# Mutating a nanobody against a DUF4258 domain protein

A tryptophan on a helix, one turn from an aspartate, is the most distinctive residue of this site on the DUF4258 domain-containing protein from Methanomicrobia. Nearby lie a short hydrophobic strand, helical aliphatic side chains and several lysines. The binder is a 121-residue nanobody. All structures and outcomes here are computed predictions, and none has been measured.

Target sequence: MDYDKIKKLTKEKKILITDHAWEAIDKREISTKEVISVILNGEIIEEYKEDKPCPSSLILGFVGSRSIHVLVALCKEHIRIITTYEPDAAKWVDYRFRKKEGK

Starting nanobody: QVQLVESGGGVVQPGRSLRLSCAASGFDENVPQEGWYRQAPGKQRELVASIFFVDGSTNYADSVKGRFTISRDNSKNTMYLQMNSLKPEDTAVYYCAKVLWTEEWVIKRYWGQGTQVTVSS

Modelled complex:
């Protein structure tokens, strides 16, 4: 349900890119085209319903051999791209499952 | 060709005001984001003020809230930064920026060349 709205707003170009996201895109050499591809073709792997200013979702996608996370906030009439990065194997299993302390 | 031209910088005494302008050309009108940034010597470029046109919201750095106002004249395709109660720590090169969709699923941020603001006693 919520992911359909994220995709709809993305296709309608109702996107705010935060300064943190611009820094992440530049620093990690992840293009805006790759970010959009992840949003449109990926899967939500975590949700943060208490995030401000709007609830956010972590989206996993693949562009070529590259695995990419995009953190997207869903606001009433637009989305915000909060950050993007390649998931660190030290923190993620199969790019999807957050590693936890303890066994 | 997208072109952004800043003007209105200068040297002023603390407590005075300046108004910066950013004239833009070379694209259609639908600009979802635009803003002002500044970079002081030896520091990273930082956001000063921005406008998101989908909902009309504005955002200001804490250091300038209540002193600076971002605005736009849509008829002239010109963005403004009114800077009141200037302080020496406002000394920087000020840049305007605009975020545009290009063809396909590509978003670019374009920068002006910058205008110097110097606040010194």
């Amino acid at each position: 349900m919520d992911y359909d709205k994220i995709k709809k707003l993305t296709k309608e170009k109702k996107i705010l890119i935060t300064d943190h996201a611009w820094e992440a895109i530049d620093k990690r050499e992840i293009s805006t085209k790759e970010v959009i591809s992840v949003i449109l073709n990926g899967e939500i792997i975590e949700e943060y319903k208490e995030d401000k200013p709007c609830p956010s979702s972590l989206i996993l996608g693949f562009v070529g051999s590259r695995s990419i996370h995009v953190l997207v906030a869903l606001c009433k009439e637009h989305i915000r791209i909060i950050t993007t990065y390649e998931p660190d194997a030290a923190k993620w299993v199969d790019y999807r499952f957050r590693k936890k302390e303890g066994k | 060709q997208v072109q952004l031209v800043e003007s209105g910088g200068g040297v002023v005494q603390p407590g005075r005001s300046l108004r910066l302008s950013c004239a833009a050309s070379g694209f259609d009108e639908n600009v979802p984001q635009e803003g002002w940034y500044r970079q002081a010597p030896g520091k990273q470029r930082e956001l000063v003020a921005s406008i998101f046109f989908v909902d009309g919201s504005t955002n200001y750095a804490d250091s300038v809230k209540g002193r600076f106002t971002i605005s736009r004249d849509n008829s002239k395709n010109t963005m403004y930064l009114q800077m009141n109660s200037l302080k020496p720590e406002d000394t920087a090169v000020y840049y305007c920026a605009k975020v545009l969709w290009t063809e396909e699923w590509v978003i670019k941020r374009y920068w002006g060349q910058g205008t110097q603001v110097t606040v010194s006693s």

Residues are numbered sequentially along each chain, not by an antibody scheme. Every mutation is made in the binder, and each design is compared with the parent sequence, meaning the best one so far.

## Design 1: F52->Y

Binder F52, in CDR2, rests against target I15, L16 and H78, and tyrosine adds a hydroxyl to its ring. The predicted effect is negative. Y52 keeps only target L16, although binder V54 and D55 now reach target H78. The hydroxyl probably fits poorly in this largely nonpolar patch, and the mutation is dropped.

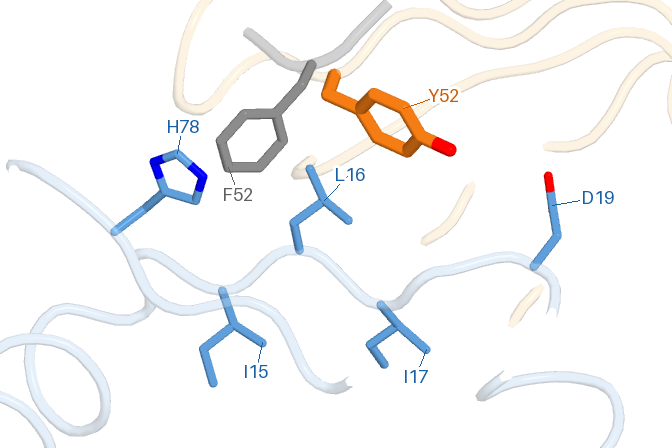
F52->Y, with the old side chain in gray, the new one in orange, and target I15, L16, I17, D19 and H78 in blue. In every panel, a dashed line is a polar contact in that particular model; the text counts only contacts that most of the models share.

## Design 2: F52->G

Glycine removes the ring that touches target I15, L16 and H78. This design underperforms in silico. G52 makes no lasting contact with the target, so lost hydrophobic packing is the likely cause. F52 stays.

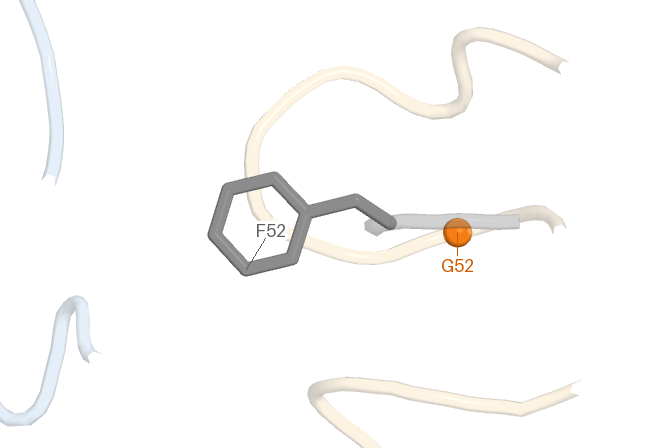
F52->G, with the old binder superimposed on the new pose and no target residue near enough to draw.

## Design 3: V99->D

In CDR3, binder V99 lies against target W22, and aspartate places a charge there. The modelled interaction is essentially unchanged. D99 keeps the contact and adds a hydrogen bond to the tryptophan, while other contacts shift in both directions. The new bond may only repay the cost of taking water from the carboxylate. The parent sequence keeps valine.

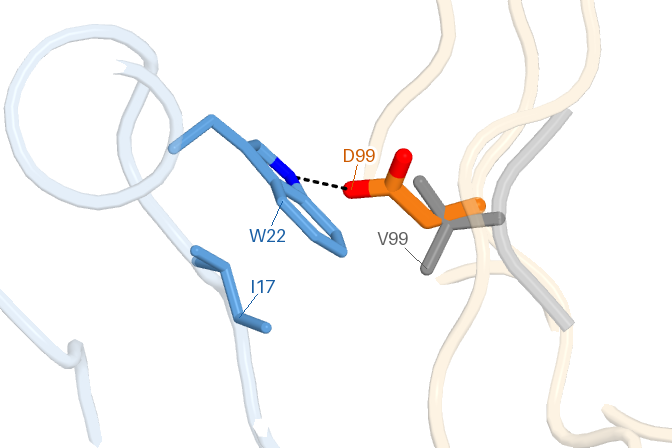
V99->D beside target I17 and W22.

## Design 4: V54->G

Binder V54, in CDR2, leans on target K14, and glycine deletes its side chain. The modelled interaction gets weaker. G54 has no consistent partner on the target. Valine probably helps by covering the hydrocarbon part of the lysine or by restraining the loop, and it is retained.

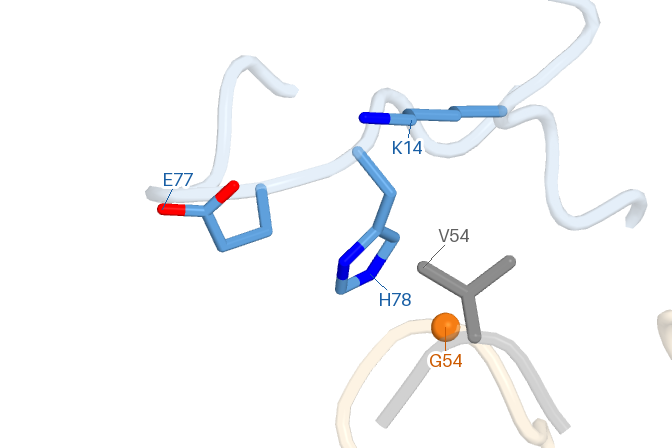
V54->G with target K14, E77 and H78.

## Design 5: W101->D

Aspartate replaces binder W101, a CDR3 ring that contacts target K13 and I15. The predicted effect is neutral. Both D101 and binder E104 form salt bridges with target K13, suggesting that charge pairing makes up for the lost aromatic surface. With no clear gain, the mutation is not carried forward.

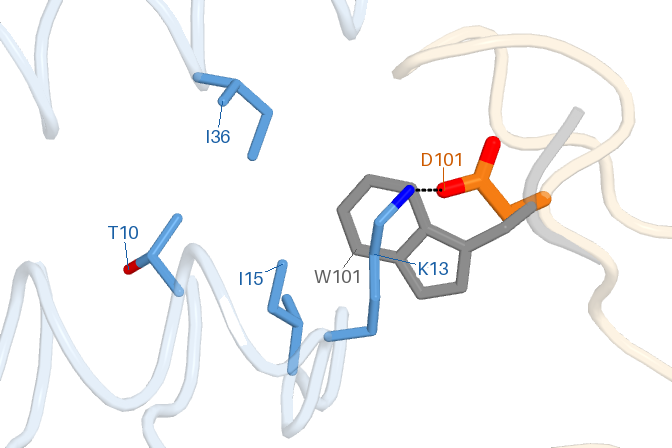
W101->D among target T10, K13, I15 and I36.

## Design 6: I107->R

Binder I107, in CDR3, sits among target I17, W22 and T32, and its backbone hydrogen-bonds to that threonine. Arginine here is predicted to diminish binding sharply. The nanobody can no longer be placed with confidence, so no new contacts can be assigned. A long, charged side chain probably cannot fit this hydrophobic spot, and isoleucine stays.

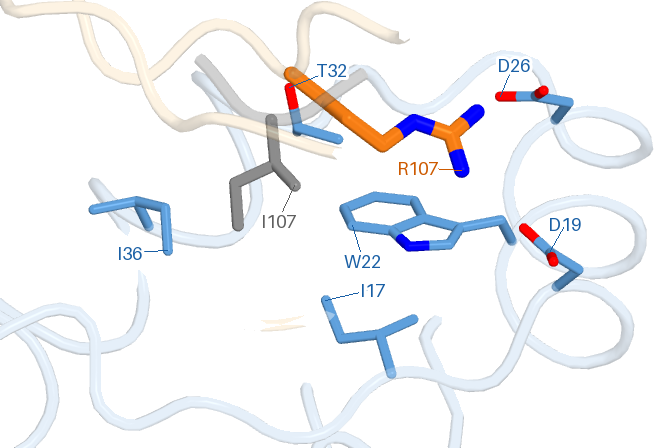
I107->R with target I17, D19, W22, D26, T32 and I36.

## Design 7: D55->V

Binder D55, in CDR2, only grazes target H78, and valine removes its charge. The design outperforms the parent sequence in silico. V55 merely brushes target E77 and H78, so direct contacts do not explain the gain. One possibility is relief of repulsion between the aspartate and target E77. V55 becomes part of the parent sequence.

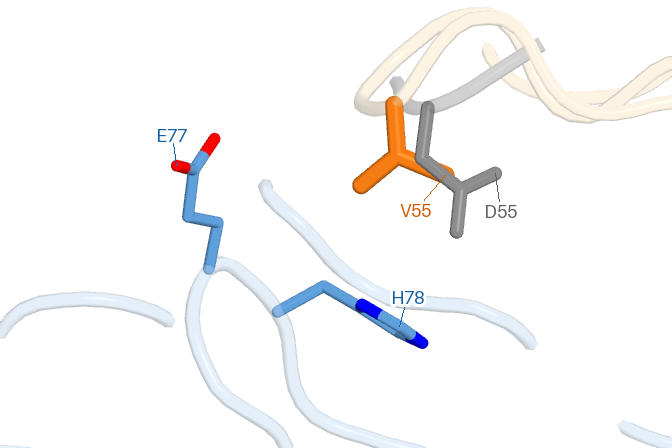
D55->V near target E77 and H78.

## Design 8: V99->D

Aspartate again replaces the binder valine touching target W22, now with binder V55 present. The design performs on a par with the parent sequence in silico. As before, D99 both contacts and hydrogen-bonds to the tryptophan, consistent with an even trade between bonding and desolvation. V99 is retained.

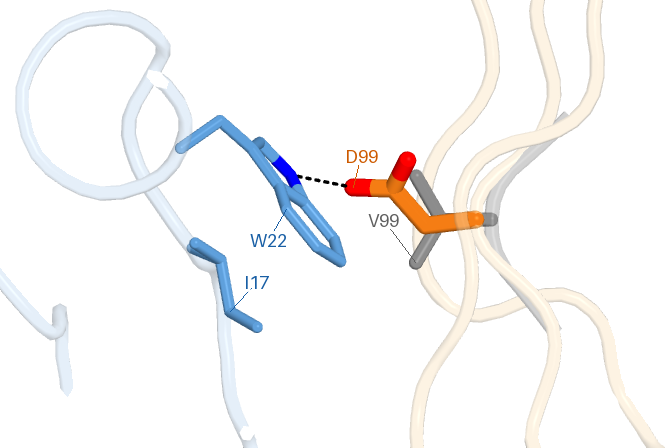
V99->D with target I17 and W22.

## Design 9: R109->W

Binder R109, in CDR3, forms a salt bridge with target D19 and lies against target W22. With tryptophan in its place, the predicted effect is strongly negative. W109 still touches target W22, but the salt bridge disappears. Binder Y37 also loses its hold on target D19, and binder I107 its backbone bond to target T32. Aromatic packing apparently cannot replace this polar network, so arginine stays.

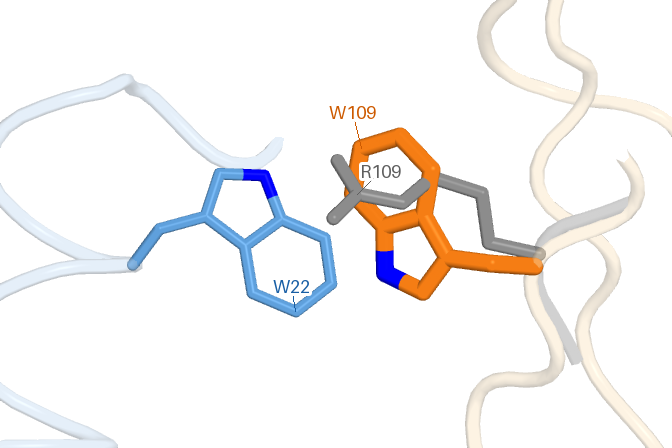
R109->W beside target W22, with the old binder superimposed on the new pose.

## Design 10: V54->G

The binder valine that contacts target K14 again becomes glycine, this time next to binder V55. The mutation is predicted to diminish binding. G54 makes no stable contact, and although binder F52 now reaches target K14, that seems insufficient compensation. The parent sequence stands.

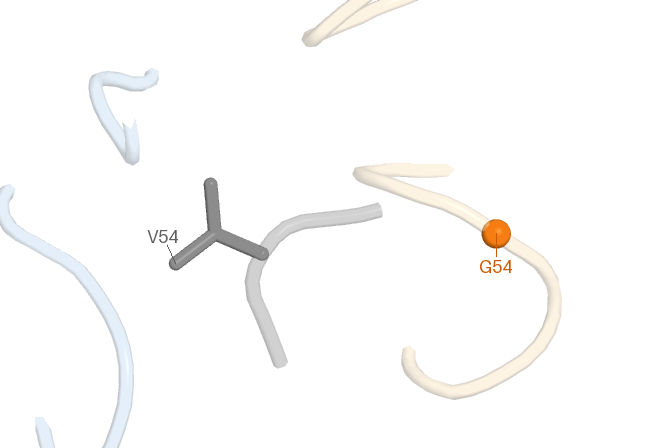
V54->G, with the old binder overlaid on the new pose and no target residue within drawing distance.

## Design 11: R109->N

Asparagine, polar but short and neutral, replaces the binder arginine that engages target D19 and W22. The modelled interaction gets far weaker, and no reliable binding geometry emerges. Together with the tryptophan result, this suggests that the position needs positive charge and enough reach to deliver it. The mutation is discarded.

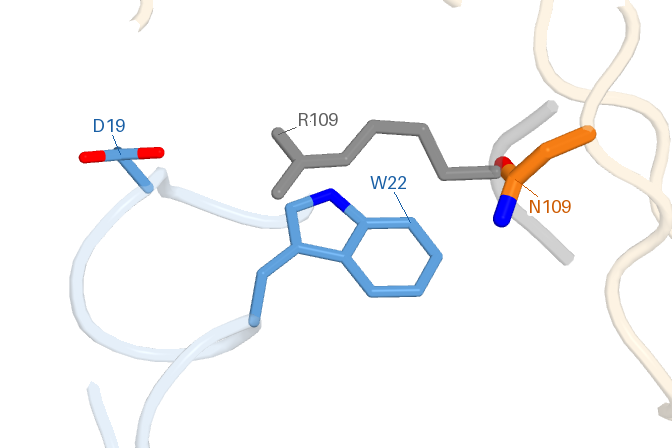
R109->N with target D19 and W22.

## Design 12: W105->V

In the parent sequence, binder W105 in CDR3 spans target K11, I36 and L40. With the much smaller valine, the design underperforms in silico by a wide margin. V105 makes only glancing contact with target K33 and I36, and binder I107 picks up target I15. Hydrophobicity alone appears inadequate without the breadth to cover this helical surface, so W105 is kept.

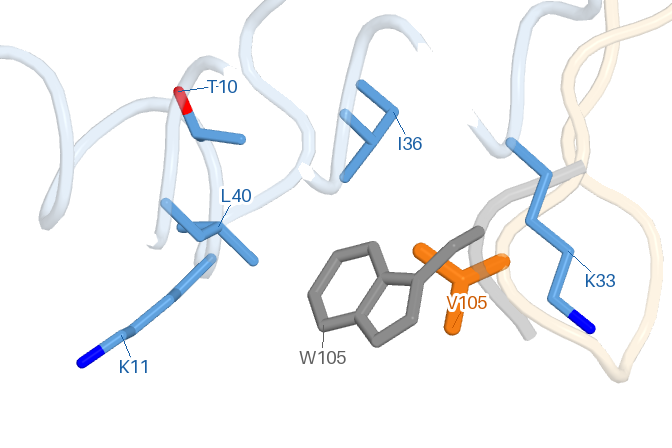
W105->V among target T10, K11, K33, I36 and L40.

## Design 13: V54->E

Glutamate puts a negative charge where binder V54 touches target K14. The predicted effect is negative. E54 still lies against the lysine but forms no salt bridge with it. Since glycine also fares worse, the position seems to prefer a compact nonpolar side chain, and valine remains.

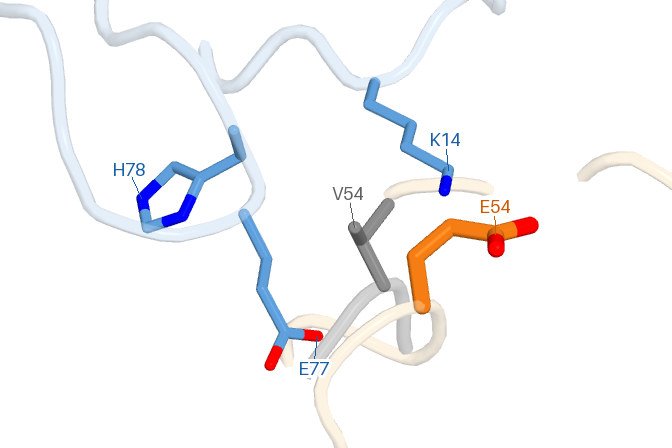
V54->E near target K14, E77 and H78.

## Design 14: F52->N

A small amide replaces the binder ring that covers target I15, L16 and H78. The modelled interaction gets weaker. N52 holds only target L16, while binder V55 settles against target H78. Tyrosine, glycine and asparagine all give up contact with target I15 and H78, which suggests that the plain phenyl ring suits this patch better. F52 is kept.

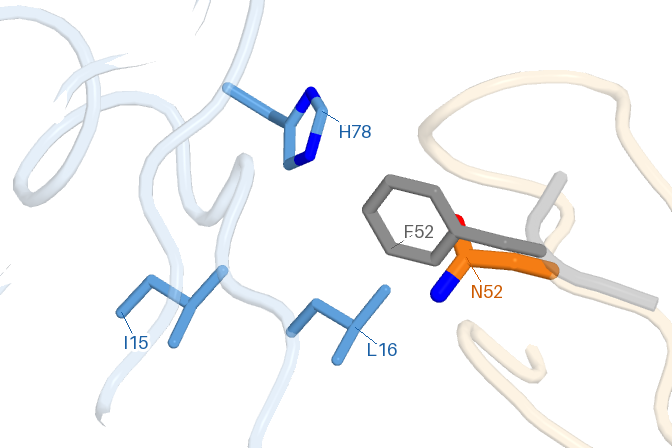
F52->N with target I15, L16 and H78.

## Design 15: W101->L

Leucine offers a smaller hydrophobic group where binder W101 meets target K13 and I15. This is predicted to diminish binding. L101 touches only target K13, though the backbone of binder W105 gains a hydrogen bond to target T32. Leucine has neither the broad ring of tryptophan nor the charge of aspartate, which may explain why it falls short where aspartate breaks even. Tryptophan stays.

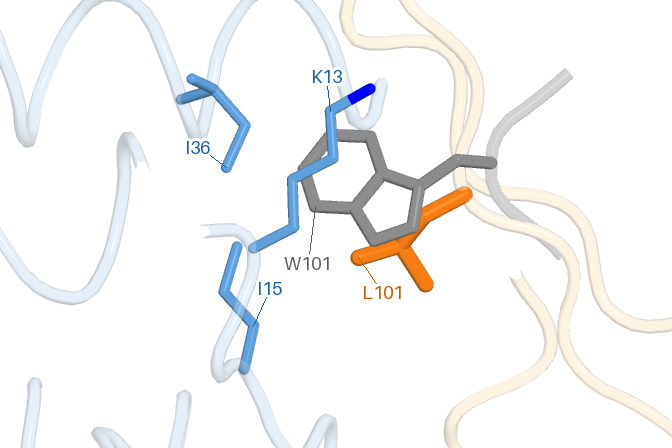
W101->L beside target K13, I15 and I36.

## Design 16: P32->L

Binder P32, in CDR1, lies just within reach of target I15. Changing it to leucine is predicted to boost binding. L32 itself only skims target K13 and I15, so its own contacts hardly account for the gain. Binder I107 adds contacts with target I15 and I36, while binder Q33 loses its hydrogen bond to the backbone of target I17. Removing proline may let the loops adjust and seat CDR3 more closely. The mutation is carried forward.

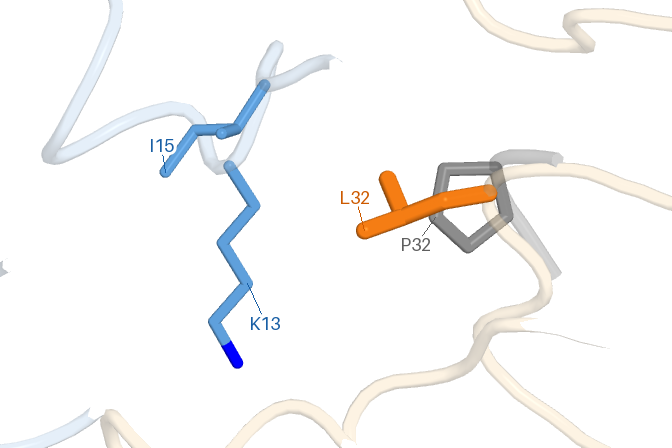
P32->L near target K13 and I15.

## P32->L/D55->V

The best design overall carries P32->L/D55->V. It far outperforms the starting nanobody in silico, and its interface is predicted with confidence.

Final sequence: QVQLVESGGGVVQPGRSLRLSCAASGFDENVLQEGWYRQAPGKQRELVASIFFVVGSTNYADSVKGRFTISRDNSKNTMYLQMNSLKPEDTAVYYCAKVLWTEEWVIKRYWGQGTQVTVSS

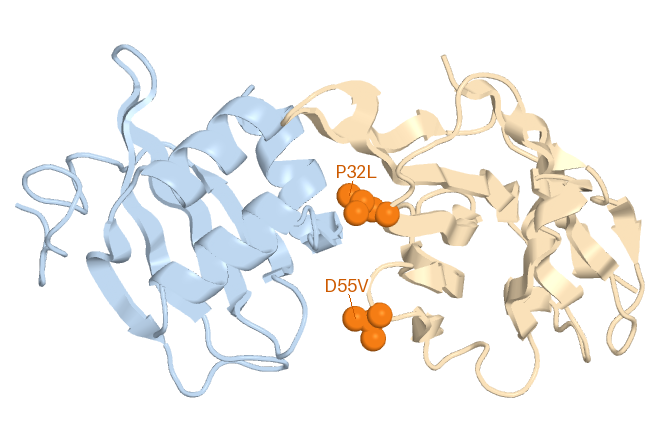
The whole final complex, with the target in pale blue, the binder in pale orange and the side chains of P32->L/D55->V as orange spheres.

## What the target wants from a binder

The predictions favor an interface carried mainly by CDR3. Binder position 107 calls for an aliphatic side chain such as isoleucine, which in the final design nestles among target I15, I17, W22, T32 and I36. Position 105 calls for a broad ring across target K11, I36 and L40. Position 109 calls for arginine, lying against target W22 and pairing with target D19, which also accepts a hydrogen bond from binder framework residue Y37. The largest predicted losses come from putting a charge at 107, shrinking 105 or removing the charge at 109.

In support, the predictions favor phenylalanine at binder position 52, over target I15, L16 and H78, and valine at 54, against target K14. Smaller or more polar replacements at either are best avoided. Binder position 101 accepts tryptophan or aspartate near target K13 but does less well with leucine, and position 99 accepts valine or aspartate, so an added hydrogen bond or salt bridge does not ensure a predicted gain.

The computed improvements come from the rim, with leucine replacing proline at binder position 32 and valine replacing an acid at 55, near target E77 and H78. Overall, the predictions favor keeping the central anchors intact and placing these uncharged, aliphatic residues at the edges.